User: The target is ribosomal silencing factor RsfS from Methylohalomonas lacus.

Target sequence: MTHNEMLTSTIVTALDDMKAIDVQVLDVSEITSFTDTMIIASGRSDVQVKALANGVVAAVKEQGIQPIGVEGVPSEWILVDLGDAVAHIMHPTARAYYQLEKLWSGDLSMPEDSIQESARH

Starting binder: MEKLSKAERRRKFEEIRKKFNLGVLGPTFVMLMDVFAYSSPKQQEKMAKNILKIYKSMKPEEQKIIKEAAKESPILYEAYKELLKFEQ

Computed backbone of the complex, before any changes:
């Protein structure tokens, strides 16, 4: 298991354990230089968004990874920068408005077909 | 203007984050500016409206901070200026 696979698994497991909704994992390593993996997930309230972000931070710290930054606490959108991964924890309203998945998945240049979702492991 | 390596671009982003309070939208915007800067003109055209949506959602004082942060990298600042041409 690579470092990126282990980091992604740690983040996704924390989100699933805390009942995050619509967890999506995007490989952005060929798209941007800033990170390799983008994880996008939702909480049903500002309180759950904060709890999810805190849970991700706690989980990666337990694996010896110090977050580079956590932005937007408390808010309907929290960004957790872990270097090789970035997690966006968003209220569904903000997520629908900004549609980050489309920018990172290359959907702007894709056929009208929907994007394959593969993040639920 | 020479392209920076992936590691150098990541280090520059980290420096910018330490120097500026980018807020919630700023880090995402700067990451997208990196993608925009290294994208073809055709891809830039496709991306511009969605990236501008993020920029226009910022308060004016946040936009000022983003402009100053972009100036820390010639490549990012040129991308910032190119993006704003699509605002028309």
């Amino acid at each position: 298991m690579t470092h990126n696979e282990m980091l992604t698994s740690t983040i996704v497991t924390a989100l699933d354990d805390m009942k995050a909704i619509d967890v999506q994992v995007l490989d952005v390593s060929e798209i941007t230089s800033f990170t390799d993996t983008m994880i996008i997930a939702s909480g049903r309230s500002d309180v759950q968004v904060k709890a999810l972000a805190n849970g991700v931070v706690a989980a990666v710290k337990e694996q010896g990874i110090q977050p580079i930054g956590v932005e937007g606490v408390p808010s309907e959108w929290i960004l957790v920068d872990l270097g090789d991964a970035v997690a966006h924890i968003m209220h569904p309203t903000a997520r629908a408005y900004y549609q980050l998945e489309k920018l990172w998945s290359g959907d702007l240049s894709m056929p009208e077909d929907s994007i394959q979702e593969s993040a639920r492991h | 203007m020479e392209k920076l390596s992936k590691a150098e671009r990541r280090r520059k982003f980290e420096e910018i984050r330490k120097k500026f309070n980018l807020g919630v939208l700023g880090p995402t915007f700067v990451m997208l500016m990196d993608v925009f800067a290294y994208s073809s003109p055709k891809q830039q055209e496709k991306m511009a409206k969605n990236i501008l949506k993020i920029y226009k959602s910022m308060k004016p004082e946040e936009q000022k901070i983003i402009k100053e942060a972009a100036k820390e990298s010639p490549i990012l600042y040129e991308a910032y200026k190119e993006l704003l041409k699509f605002e028309q």

Expert: Every structure and binding effect discussed here is computed, not measured.

User: What does K6→L/R10→A do to the starting binder?

Expert: It is expected to hurt, so the starting design remains the baseline. The binder's K6 and R10, on helix 1, both form salt bridges with the target's D36, and R10 also reaches D84. The variant has no reliable predicted placement, plausibly because it loses the positive charges facing these acidic residues.

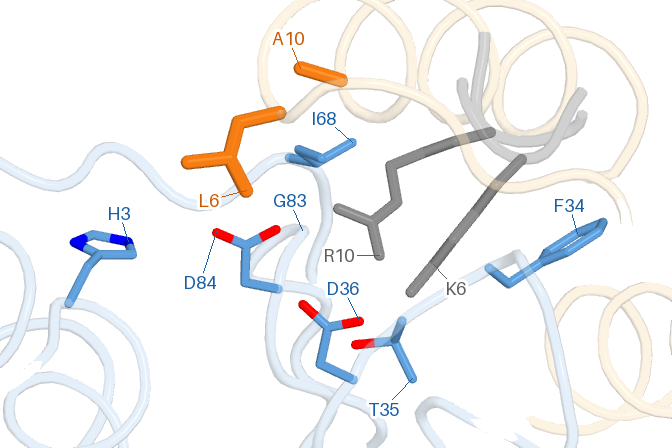
R10→A/K6→L laid onto the baseline's structure near the target's F34, D36 and D84, with old side chains gray, new ones orange and target residues blue. Throughout, dashed lines are the polar contacts of just the one model drawn; the text goes by what most predictions agree on, which may be fewer bonds.

User: What about P27→R in helix 2?

Expert: Predicted affinity increases, and this becomes the baseline. Proline only grazes the target's E71 and L79. Arginine lies against both and forms salt bridges with E71 and D81, although the binder's R17 gives up its own bridge to E71. A long, positive side chain seems well suited to this acidic patch.

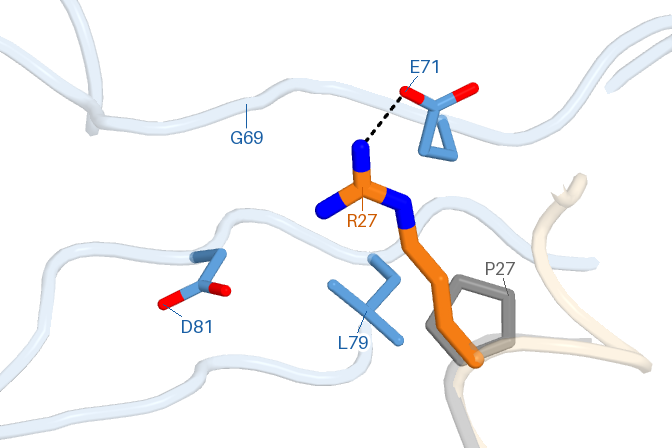
P27→R beside the target's E71, L79 and D81.

User: Does F20→Y in helix 1 matter?

Expert: Predicted affinity is about the same, and the baseline stays. Neither ring makes lasting contact with the target, so the added hydroxyl has no evident partner there.

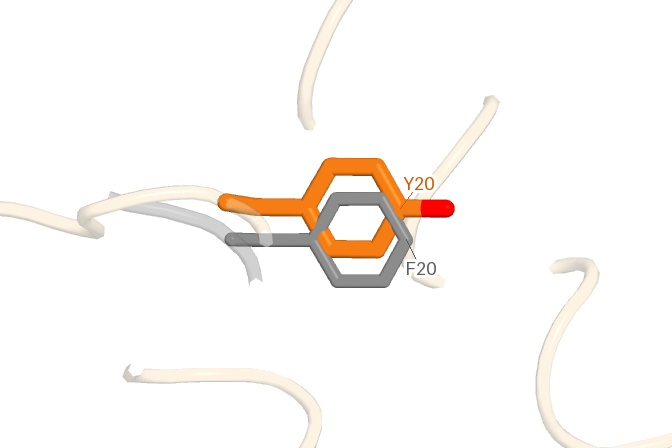
F20→Y, with no target residue close enough to draw.

User: And V35→T in helix 2?

Expert: It comes out level in the prediction and is not kept. Valine rests against the target's T32 and W104, whereas the similarly shaped threonine hydrogen-bonds to W104 and the I31 backbone. The polar bonds may simply offset the lost packing.

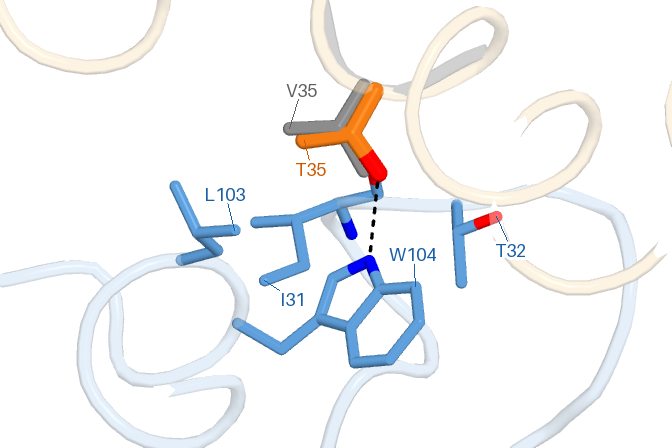
V35→T near the target's I31, T32 and W104.

User: How does L22→K/M31→Y fare?

Expert: The pair is predicted to weaken binding and is dropped. Loop position 22 only brushes the target's E71 with either residue. At 31, tyrosine keeps methionine's contacts with the target's F34 and W104, but trades V86 for a hydrogen bond to D81. A rigid, polar-tipped ring may fit less well than flexible methionine, though neither substitution is tested alone.

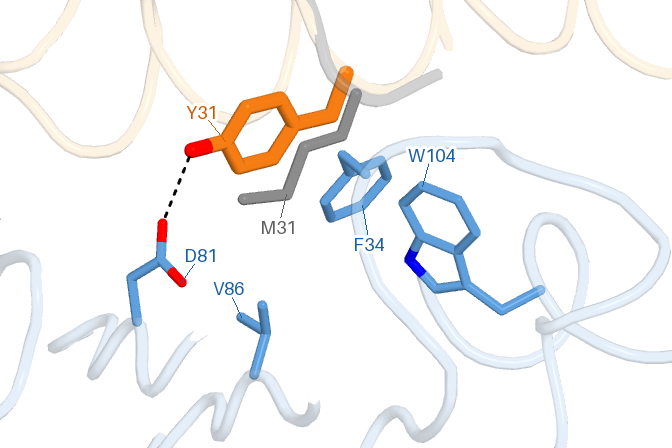
M31→Y among the target's F34, D81, V86 and W104.

User: What happens with V24→Y/V35→F/K53→W?

Expert: Predicted affinity hardly moves, so the baseline holds. Y24 keeps valine's contacts and extends to the target's G72 and E76, hydrogen-bonding to the latter. F35 exchanges the target's T32 for I31 while staying on W104, and W53, like lysine, sits against the target's Y97. The larger rings bring no net gain, though opposing effects could cancel.

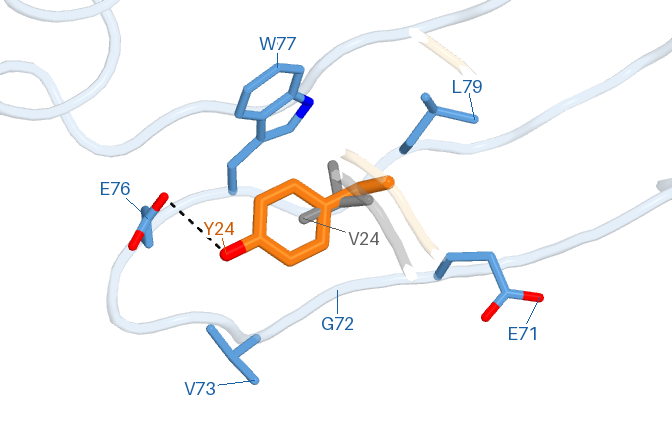
V24→Y near the target's E71, G72, E76, W77 and L79.

User: What does F13→L do in helix 1?

Expert: It comes out ahead in the prediction and is carried forward. Phenylalanine touches the target's F34, while leucine touches both F34 and S33. The smaller hydrophobic side chain may nestle more closely against this target loop.

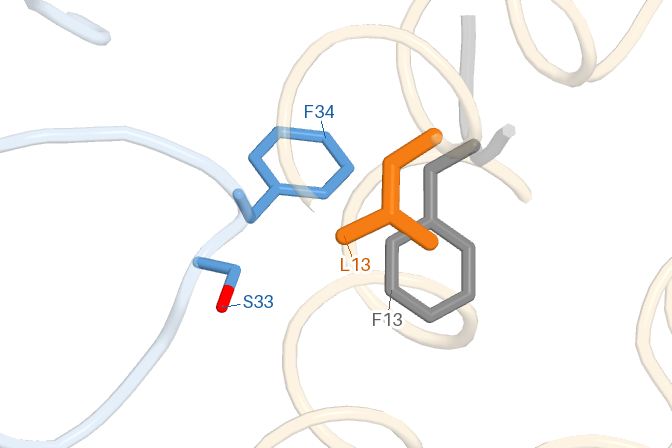
F13→L beside the target's S33 and F34.

User: And V24→A/V35→I?

Expert: Predicted affinity is higher, making this the baseline. Alanine gives up the target's G72 and V73 but retains E71, W77 and L79. Isoleucine adds the target's I31 to valine's contacts with T32 and W104. Its extra carbon may fill that site better, but the gain cannot be assigned to either substitution.

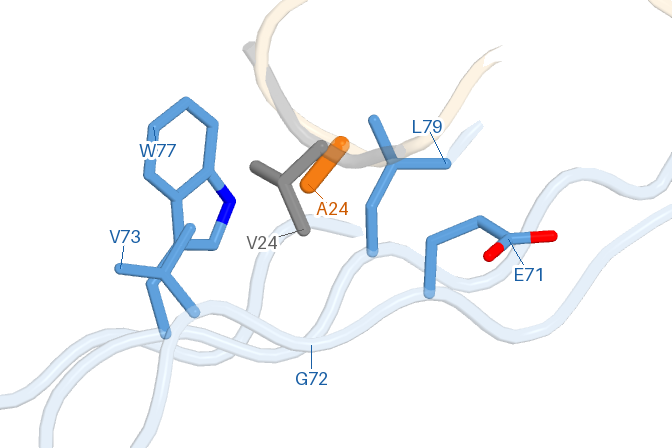
V24→A near the target's E71, V73, W77 and L79.

User: How about R27→F/S40→L/K46→E?

Expert: This variant is predicted to weaken binding greatly and is set aside. Phenylalanine still meets the target's E71 and L79 but cannot form arginine's salt bridges to E71 and D81. Loop position 40 stays clear of the target, and E46 in helix 3 picks up the target's L108. The lost bridges are a likely cause, though not an isolated one.

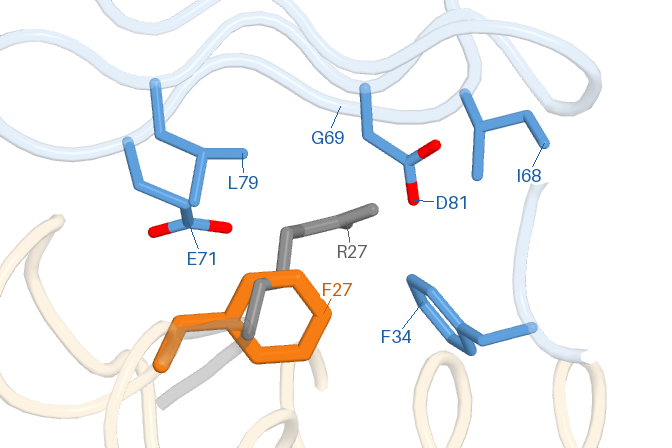
R27→F beside the target's E71, L79 and D81.

User: What is the effect of R10→Y/I35→H/Q43→Y?

Expert: Predicted affinity decreases sharply, and the baseline stands. Y10 still touches the target's S33 and F34, but loses arginine's hydrogen bonds to the S33–T35 backbone and its salt bridges with D36 and D84. H35 bonds to the target's backbone at I31 and L103, and Y43, previously out of contact, does so at L103. These additions apparently cannot compensate.

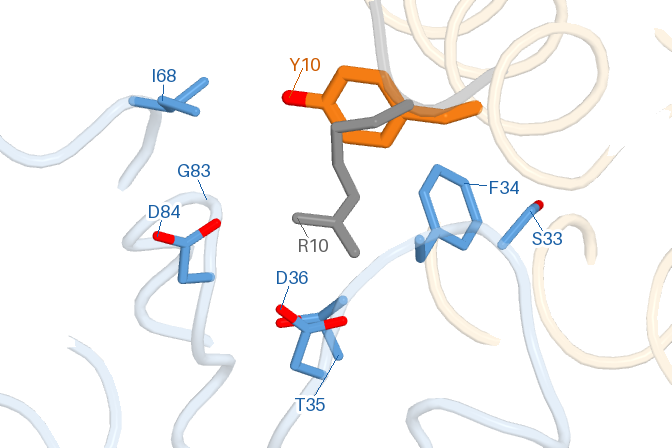
R10→Y near the target's S33, F34, T35, D36 and D84.

User: What about K6→H/I66→M/A70→L?

Expert: The combination is expected to help and becomes the baseline. Histidine replaces lysine's salt bridge to the target's D36 with a hydrogen bond and close contact to S33, so that bridge appears dispensable. Positions 66 and 70 in helix 4 stay away from the target. They might affect the binder's own fold, and the contacts cannot apportion the benefit.

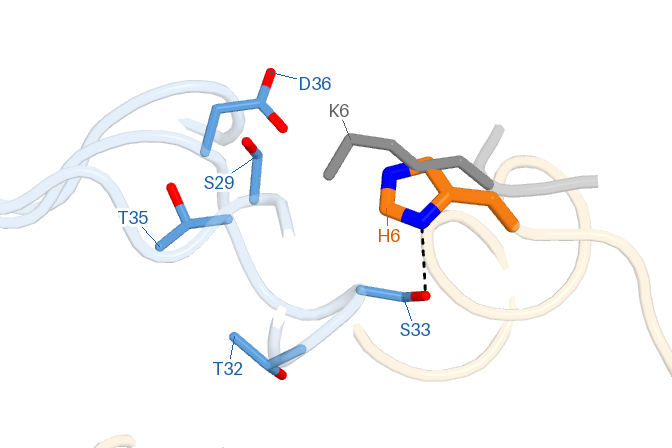
K6→H near the target's S33 and D36.

User: How does R27→E compare?

Expert: It comes out behind in the prediction and is not adopted. Glutamate touches the target's F34 and L79, but puts a negative charge near E71 and D81, where arginine forms salt bridges. Attraction presumably turns into repulsion, supporting the case for a positive charge here.

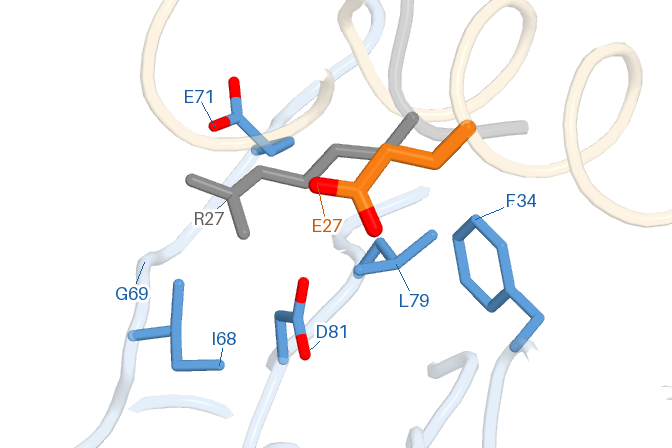
R27→E near the target's F34, E71, L79 and D81.

User: And D34→K/I54→F?

Expert: Predicted affinity is far lower, so neither is kept. In the baseline, the binder's D34 hydrogen-bonds to the target's T32 and the S33 backbone, while I54 leans on the target's Y98. The variant cannot be placed reliably. Lysine cannot accept hydrogen bonds as aspartate does, and phenylalanine may crowd Y98, but both explanations are inferences.

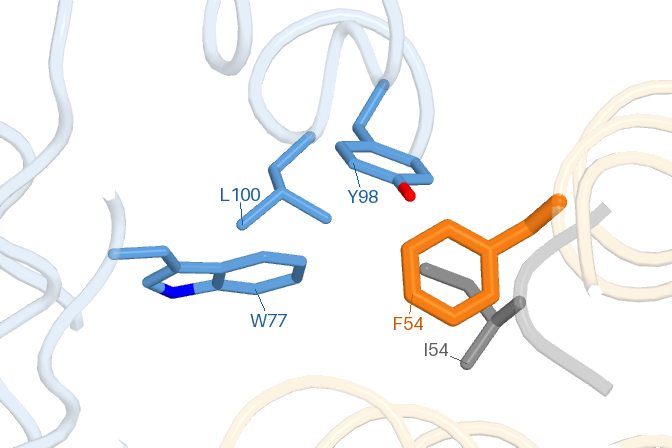
I54→F near the target's W77, Y98 and L100.

User: What does S57→K do in helix 3?

Expert: It is expected to hurt, and serine stays. Serine sits against the target's Y98 and hydrogen-bonds to it. Lysine instead forms a salt bridge with the target's E76, and the binder's A24 loses contact with W77. The new charge pair seems worth less than the close fit it replaces.

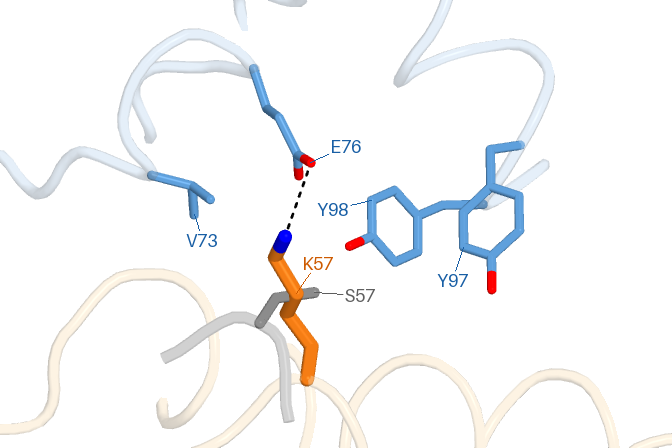
S57→K near the target's E76 and Y98.

User: How does A24→P/N50→Q fare?

Expert: It falls far behind in the prediction, leaving the baseline in place. Proline keeps alanine's contacts and adds the target's G72. Glutamine stays against the target's L103, like asparagine, and adds a hydrogen bond to the Y98 backbone. These contacts do not explain the drop, though proline might strain helix 2, and the binder's R10 loses its bond to the target's F34 backbone.

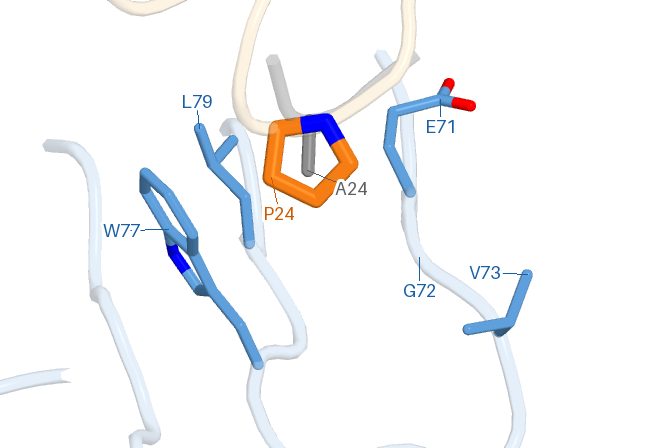
A24→P near the target's E71, G72, W77 and L79.

User: What about L25→M/R27→Y/S57→A?

Expert: Together they are expected to hurt badly and are discarded. M25 keeps the target's W77 and Y98 but loses V73. Y27 offers a hydrogen bond to the target's D81 in place of arginine's salt bridges. A57 still touches the target's Y98 but lacks the hydroxyl to bond with it. Any of these losses could contribute.

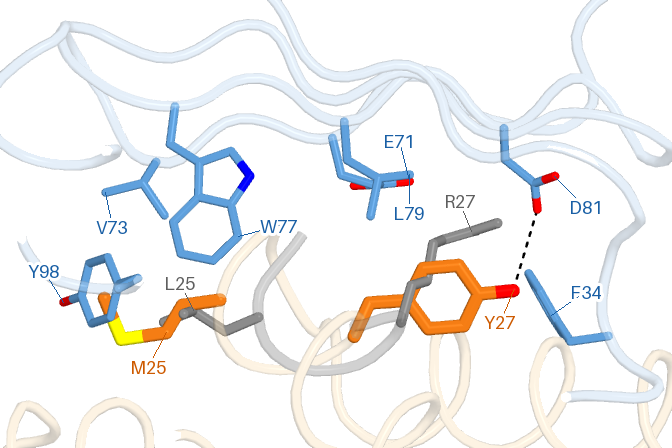
R27→Y and L25→M near the target's E71, V73, W77, D81 and Y98.

User: And R10→P/L25→E/S57→M?

Expert: Predicted affinity decreases steeply, and the baseline is unchanged. No dependable bound arrangement emerges. Proline removes arginine's grip on the target's S33–D36 loop and may distort helix 1. Glutamate puts a charge where leucine meets the target's V73, W77 and Y98, and methionine cannot reproduce serine's hydrogen bond to Y98. Their separate effects are unknown.

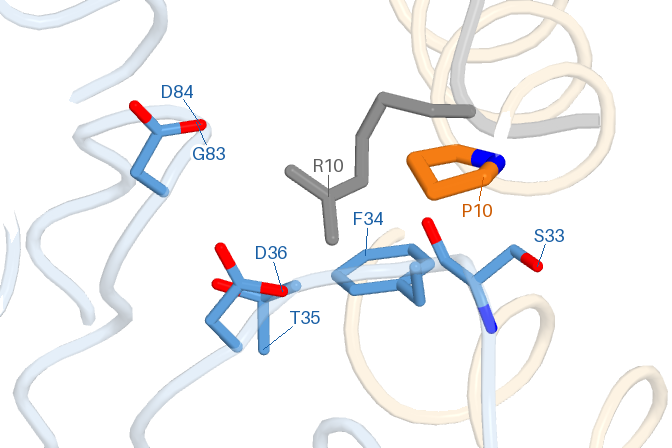
R10→P laid onto the baseline's structure near the target's S33, F34, D36 and D84.

User: What does I35→M do?

Expert: It is predicted to weaken binding substantially, so isoleucine stays. Methionine retains the target's I31 and W104 but swaps T32 for L103, while the binder's H6, R10 and L13 each lose some hold on the target's S33–T35 stretch. Size alone is an unlikely explanation, since phenylalanine is tolerated in a combined variant. The long, flexible chain may instead shift how the binder sits.

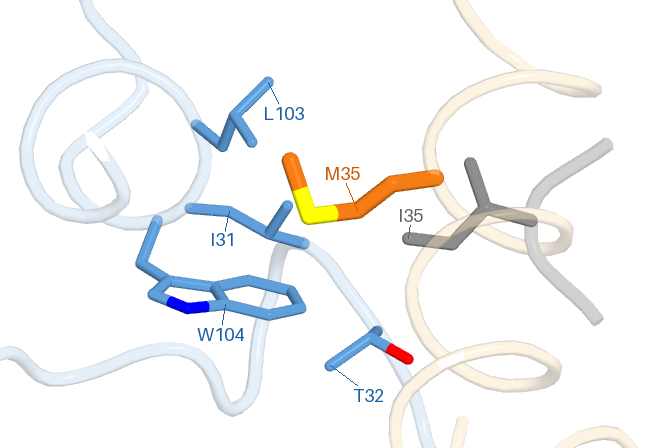
I35→M among the target's I31, T32, L103 and W104.

User: Which design is best overall?

Expert: The one carrying K6→H/F13→L/V24→A/P27→R/V35→I/I66→M/A70→L. Its predicted affinity is far higher than the starting binder's, and its interface is modelled with confidence.

Its sequence: MEKLSHAERRRKLEEIRKKFNLGALGRTFVMLMDIFAYSSPKQQEKMAKNILKIYKSMKPEEQKIMKEALKESPILYEAYKELLKFEQ

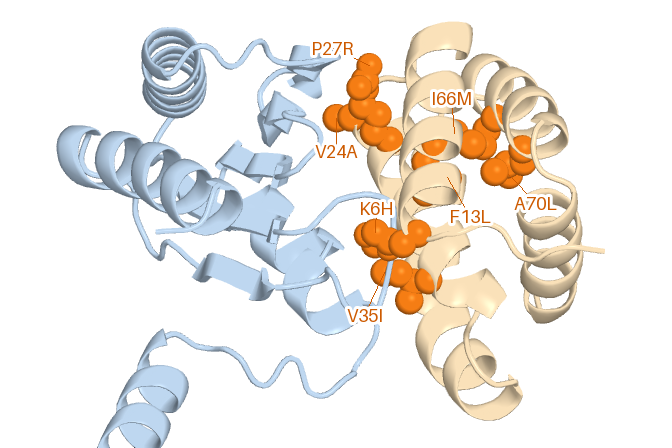
The final complex, with the target pale blue, the binder pale orange and side chains that differ from the start as orange spheres.

User: What does this target want from a binder?

Expert: The predictions favor positive charge facing its acidic patches. The clearest case is binder R27, against the target's E71 and D81. Binder R10, against D36 and D84, also looks important, although it is only ever replaced alongside other residues.

They also favor well-fitted hydrophobic side chains: binder L13 against the target's S33 and F34, M31 and I35 against W104, and L25 and I54 against Y98. Alanine suffices at 24. Among polar contacts, the best design has binder H6 and D34 hydrogen-bonding to the target's S33, and S57 to Y98.

On single-substitution evidence, the predictions disfavor glutamate at 27, methionine at 35 and lysine at 57. Combined variants suggest caution with aromatics at 27, replacing R10 or D34, and proline at 10 or 24. Extra bulk or a new hydrogen bond does not reliably raise predicted affinity, especially when it displaces an existing contact.